Scientist: A phenylalanine sits on a strand of our target, the recombinase RecT from Eubacteriales, offering a binder an aromatic ring to pack against.

The target sequence is: MSDNQVAVKPQKEITDSVLAKVNKLQENKSLVLPQNYVAGNALQSAALILAETVDNAKKPVLESCTKESIANSLLDMVKMGLEPNKKQCYFVAFGGKLQLMTSYFGKLAIAKRVSGLEEVKAFVIYEGDEFEMEFNIDDLTMQLKTYKPNPLNVNLSKITGAFAIPIFKDGTRGDLVYMSYDQIQKSWNQGYAKGKSGAHTNFTDEMCKKTIITRVCKTLINSSDDGNLIDTYQGADEESTPTPQAEQKEMTASKEFVDVPFVEDKQEVPAQVTAPTQEEIVCPI

The starting design, a 63-residue minibinder, is: MDEPEEILRFFAPEFLYFLENGDPDDFFDLLEFLMDEFEDLFEEFGSPNEFINALFDYVEENR

The two are predicted to dock like this:
Amino acid sequence: MSDNQVAVKPQKEITDSVLAKVNKLQENKSLVLPQNYVAGNALQSAALILAETVDNAKKPVLESCTKESIANSLLDMVKMGLEPNKKQCYFVAFGGKLQLMTSYFGKLAIAKRVSGLEEVKAFVIYEGDEFEMEFNIDDLTMQLKTYKPNPLNVNLSKITGAFAIPIFKDGTRGDLVYMSYDQIQKSWNQGYAKGKSGAHTNFTDEMCKKTIITRVCKTLINSSDDGNLIDTYQGADEESTPTPQAEQKEMTASKEFVDVPFVEDKQEVPAQVTAPTQEEIVCPI
Amino acid sequence: MDEPEEILRFFAPEFLYFLENGDPDDFFDLLEFLMDEFEDLFEEFGSPNEFINALFDYVEENR
């Protein structure tokens, strides 16, 4: 009963609590996990990581972060079926809160699960390459018309953009996604620069590929029919209004009384802003 | 890719601007944006958390 029970590590108490909640959700069929996902193993891996993680003040996150934020981050990891040992997610501490961040590999894993994605073919366009897109008016899609890369442009010419095409397990292709180099750089400057003139890093071709693959994956995830996964992936009202937290507490309490069909548990904030609005690319060249 | 110190130097002015003028509740939205666009840079530090910690140290050392 005392805090002097040294045999129980703090992270084990929290992970056991999360696992018990996951098991309850699975029994109620409120949560369906991927067939090959073992929540206990993912939680053990996360616990080992958290035991070695410190915040920006060099304090252990298990001491400096609220237990609620730690438990919620672990629950989000399980709900999305992510494995931290596969670098599919990370935990970040700030301001006494721990939060789960989905990695590139995590987004890819989720997209493959919800959309039947097999792979995303991504290409970097260099100055001097032949690249043309064509709008197909019959199905309202952008399609690749011409792509003739010149290997001699790699590392000798400036990057002008990137494009990606999702390939599905049934052999079909998804819509082409294009980003100019300027759009890739502007994407970094939009969020929280707040009137500061844009600072740029020079994107490597690898960074450009990952950026556009991430955009494709986010589109596939956000358009899926799995509402519970979408709510979790979008950070479930991470917008900084206190009201959503109060409503989430009420919704959580109401969900424990599963028979309340008119609980205001619906996601009121559609994923309008985080969906990659396919920004039409003004001319690719 | 740039050396770790060059990466920190690049992000430090914008991070300092956020620390001085930003809403602390928006930090994780900023980090989600950075993960979407710059995840490869975080791998040089081991994780996004280690990157943020290194960035704090850099800003404090260069005040």

How do the two meet?

Colleague: All structures and binding effects here are computed, with no experimental measurements behind them. The binder's second helix lies across that residue, Phe94, and the target's Val92 and Met101, then runs past its Lys107, Lys210 and Lys218. The third helix meets the target loop around Asn56.

Scientist: The first candidate puts histidine in place of Asp36, a second-helix residue that forms salt bridges with the target's Lys107 and Lys218. How does it fare?

Colleague: Predicted binding is weaker. The histidine rests on the target's Thr214 in a shifted pose, with both bridges gone. A mostly neutral ring is probably a poor substitute for a carboxylate between lysines.

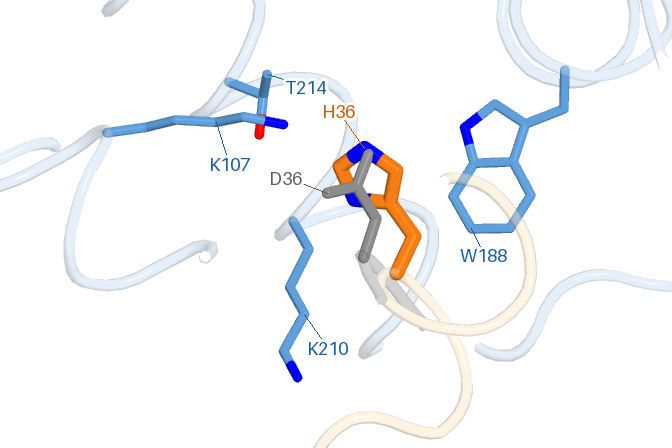
Histidine (orange) in place of Asp36 (gray, overlaid on the new pose), with the target's Lys107, Trp188, Lys210 and Thr214 in blue. Throughout, dashed lines are the polar contacts of just the one model drawn; some don't hold up in repeat predictions, and the text doesn't count them.

Scientist: What about tyrosine in place of Glu14, phenylalanine in place of Leu31 and alanine in place of Met35? On the target, Glu14 touches Lys196, Leu31 touches Val92 and Met101, and Met35 touches Tyr90 and Met101.

Colleague: The calculation strongly disfavors it. No reliable pose emerges, so new contacts can't be read. Enlarging one side chain and shrinking another may spoil the fit around Met101, but no single mutation can be blamed.

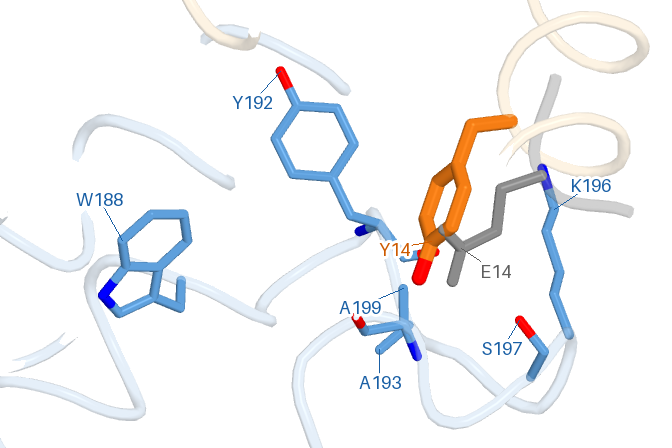
Tyrosine in place of Glu14, near the target's Trp188, Tyr192 and Lys196.

Scientist: And alanine in place of Phe11, in the first helix, which has no consistent contact with the target?

Colleague: It ranks lower. Alanine makes no lasting contact either, yet the binder adopts a different pose. The contacts don't explain this; perhaps the ring supports the binder's own fold.

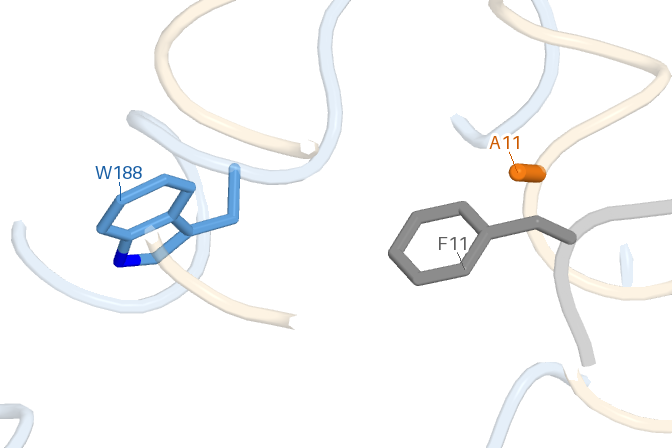
Alanine in place of Phe11, with the target's Trp188.

Scientist: Take serine in place of Phe27, tyrosine in place of Leu34 and glutamine in place of Asp36. Phe27 lies against the target's Phe94, Leu34 has no regular partner, and Asp36 holds its lysine bridges.

Colleague: This is expected to be a much weaker binder. Ser27 still meets Phe94 and Tyr34 reaches the target's Ala199, but Gln36 only grazes Lys107 and its neighbors. Losing an aromatic face and losing a charge could both contribute.

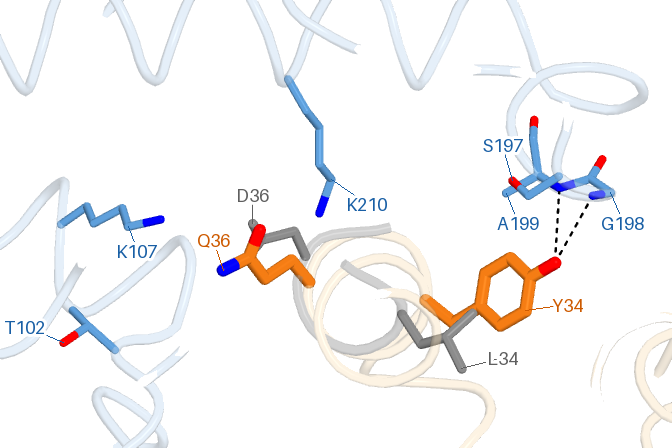
Glutamine in place of Asp36 and tyrosine in place of Leu34, with the target's Thr102, Lys107, Ala199 and Lys210.

Scientist: Suppose we have glutamine in place of Phe11, glutamine in place of Asp25 and serine in place of Glu37. Phe11 lacks a target partner, Asp25 brushes the target's Ser240, and Glu37 hydrogen-bonds to its Ser187 and pairs with its Arg215.

Colleague: Predicted affinity is lower. Gln11 skims the target's Gly191 and Tyr192, Gln25 finds no partner, and Ser37 lies against its Trp188. Serine is short and uncharged, so the lost arginine bridge may matter, though the mutations aren't separated.

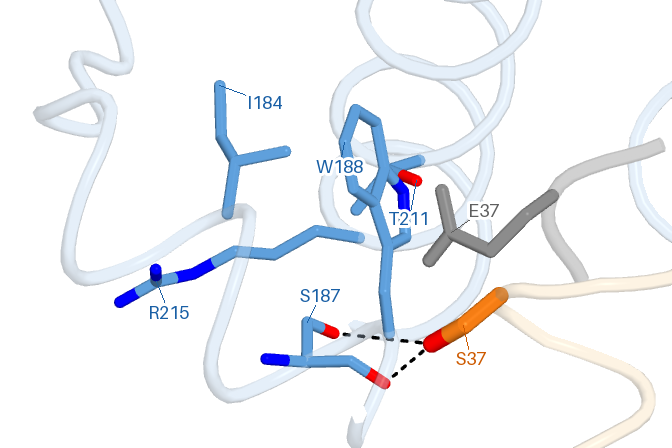
Serine in place of Glu37, with the target's Ser187, Trp188 and Arg215.

Scientist: How about lysine in place of Asp26, which sits early in the second helix and just grazes the target's Tyr192?

Colleague: The calculation favors it, and it becomes the running best. The pose shifts, but the lysine has no stable target contact, so no direct interaction explains the gain. It might ease repulsion within a very acidic binder.

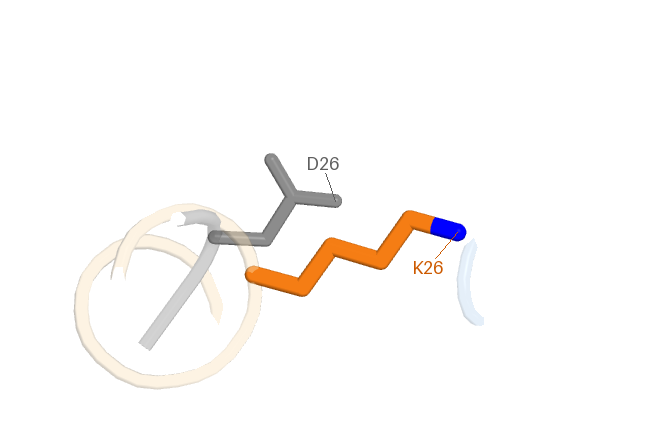
Lysine in place of Asp26, overlaid on the new pose, with no target residue close enough to draw.

Scientist: With Lys26 carried forward, what does leucine in place of Asp36 do? The aspartate still bridges the target's Lys107 and Lys218.

Colleague: It ranks far below the running best. Leucine settles against the target's Tyr104, Met207 and Lys210, while the binder's Glu37 loses its bridge to Arg215. Hydrophobic packing apparently can't replace the charge that histidine and glutamine also lack.

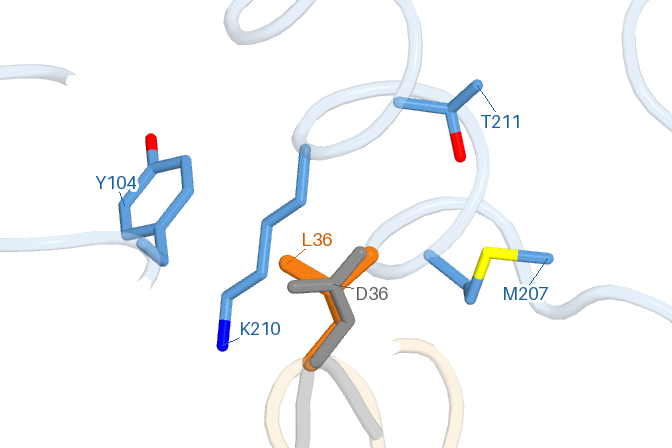
Leucine in place of Asp36, overlaid on the new pose, with the target's Tyr104, Met207 and Lys210.

Scientist: Consider lysine in place of Glu14, serine in place of Asp29 and lysine in place of Asp40. In the running best, Glu14 rests on the target's Tyr192, Asp29 brushes its Lys266, and Asp40 forms a salt bridge with its Lys210.

Colleague: Predicted binding is far weaker. Lys14 moves to the target's Phe257, while Ser29 only skims the stretch around its Thr241 and Lys40 skims its Glu206. Turning Lys210's partner positive is a plausible cause, although the other mutations may share responsibility.

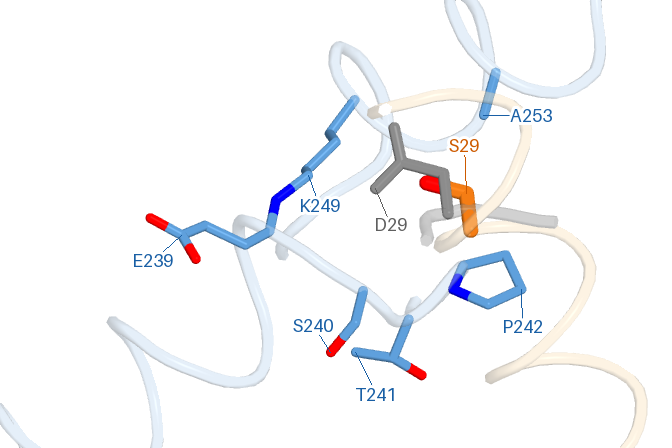
Serine in place of Asp29, overlaid on the new pose, with the target's Ser240, Thr241 and Pro242.

Scientist: What happens with tyrosine in place of Phe11, arginine in place of Leu41 and asparagine in place of Ser47? Phe11 now leans on the target's Tyr192, Leu41 has no consistent partner, and Ser47, in a loop, touches the target's Tyr90.

Colleague: That candidate is disfavored by the calculation. Tyr11 hardly reaches Tyr192, Arg41 brushes the target's Thr204 and Met207, and Asn47 leaves Tyr90. The binder's Asp36 also loses Lys218. Together the mutations seem to unseat useful contacts.

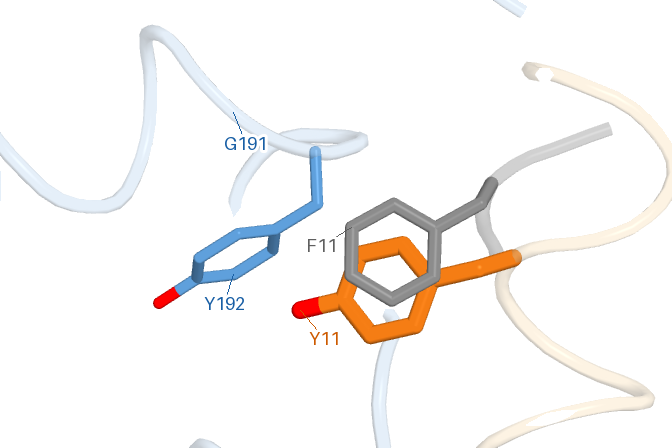
Tyrosine in place of Phe11, with the target's Gly191 and Tyr192.

Scientist: And tyrosine in place of Phe33, whose ring now lies against the target's Gln190 and Tyr192?

Colleague: It ranks lower. The tyrosine hydrogen-bonds to the target backbone at Ser187, Trp188 and Asn189, but the binder's Leu31 leaves Val92 and its Glu37 loses Arg215. In this setting, the new bonds may come at the expense of the fit elsewhere.

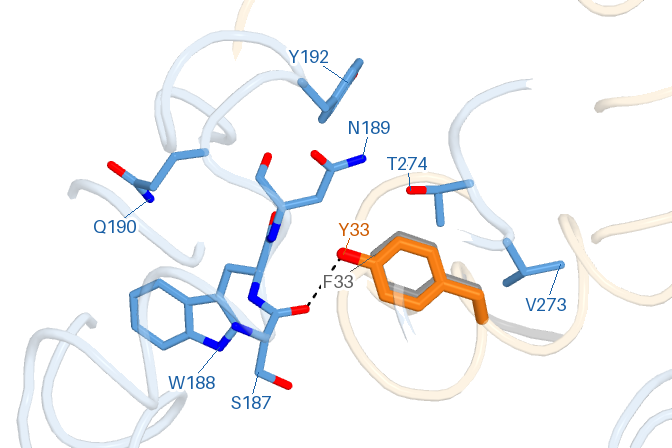
Tyrosine in place of Phe33, with the target's Ser187, Trp188, Asn189 and Tyr192.

Scientist: What of lysine in place of Leu31, which nestles against the target's Val92 and Met101?

Colleague: Predicted affinity is much lower. Lysine keeps Met101 but loses Val92, and the binder's Phe28 comes away from the target's Gln99. Bringing a charge onto this nonpolar patch probably costs hydration with little in return.

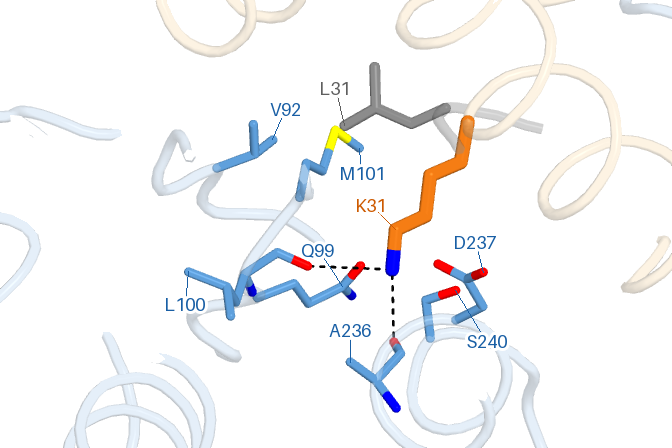
Lysine in place of Leu31, with the target's Val92, Gln99 and Met101.

Scientist: Then leucine in place of Phe11, the ring resting on the target's Tyr192?

Colleague: A far weaker binder is expected. Leucine has no lasting target contact, and the binder's Phe28 slips off Val92. Since alanine also ranks lower where this position has no partner, phenylalanine's shape may help organize the binder itself.

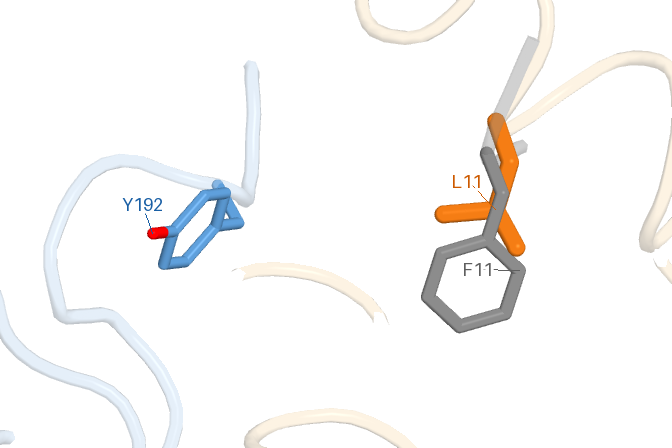
Leucine in place of Phe11, with the target's Tyr192.

Scientist: How does tryptophan in place of Asp25 fare? In the running best, that aspartate forms a salt bridge with the target's Lys97.

Colleague: It is heavily disfavored by the calculation. Tryptophan only brushes the target's Phe94 and Thr243, and the binder's Leu31 loses Val92. It likely gives up a charge pair for bulk that finds no snug fit.

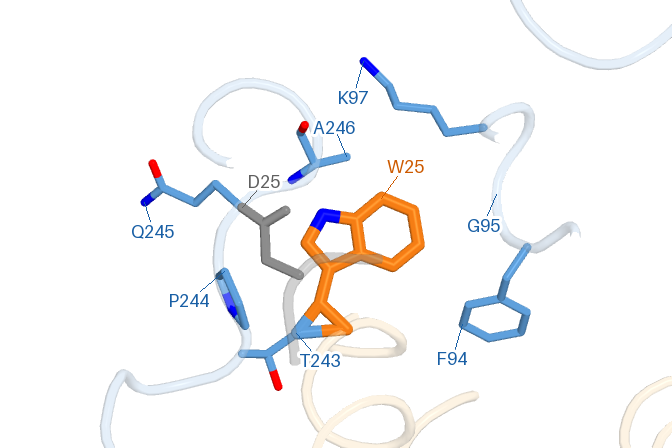
Tryptophan in place of Asp25, with the target's Phe94, Lys97 and Thr243.

Scientist: What about methionine in place of Glu14, tyrosine in place of Phe33 and phenylalanine in place of Met35? On the target, Glu14 touches Tyr192, Phe33 touches Gln190 and Tyr192, and Met35 touches Tyr90 and Met101.

Colleague: Predicted binding is stronger, making this the running best. Phe35 keeps Tyr90 and Met101 and adds the target's Ser103. Met14 has no regular contact, and Tyr33 just grazes the target's Thr241. The binder's Glu32 and Glu43 gain hydrogen bonds to Gln99 and Tyr90, respectively. The ring at 35 may cover the strands better, but no candidate isolates it. Tyr33 alone ranks lower, so the gain seems to need at least one of the other mutations.

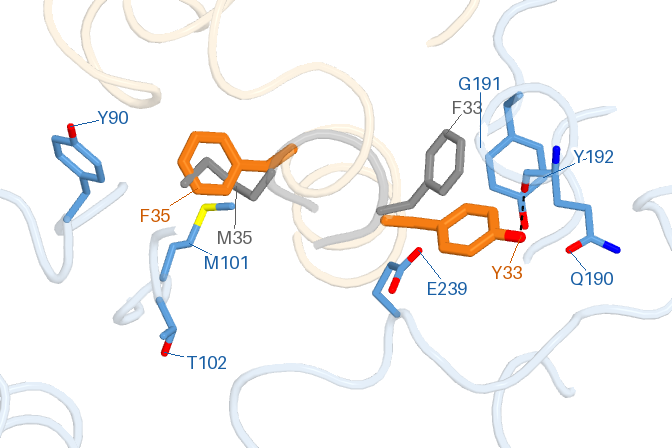
Tyrosine in place of Phe33 and phenylalanine in place of Met35, with the target's Tyr90, Met101, Gln190 and Tyr192.

Scientist: Which design comes out best overall?

Colleague: That one, carrying Met14, Lys26, Tyr33 and Phe35. It ranks far higher than the start, and its interface is predicted with confidence.

Its sequence is: MDEPEEILRFFAPMFLYFLENGDPDKFFDLLEYLFDEFEDLFEEFGSPNEFINALFDYVEENR

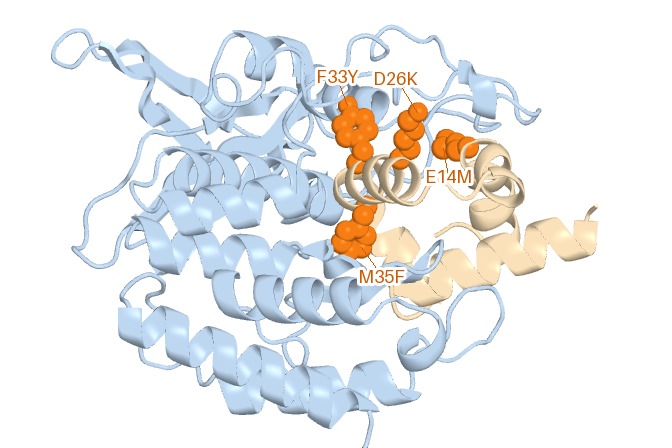
The whole final complex, with the target pale blue, the binder pale orange and side chains that differ from the start as orange spheres.

Scientist: So what does this target want from a binder?

Colleague: The predictions favor nonpolar side chains over its strands: the binder's Phe27 and Phe28 on Phe94, Leu31 on Val92 and Met101, and Phe35 on Tyr90 and Met101. Around them, they favor acids facing the target's lysines: Asp36 with Lys107 and Lys218, Asp25 with Lys97, and Asp40 with Lys210. In the third helix, Asn49 and Asn53 hydrogen-bond to the target backbone and Asp57 pairs with its Lys58, though no candidate varies these.

They also favor keeping the binder's Phe11 and having lysine at 26, even without steady target contacts in the final pose. They weigh against removing the charge at 36, putting lysine at 31, or trading the salt bridge at 25 for bulk.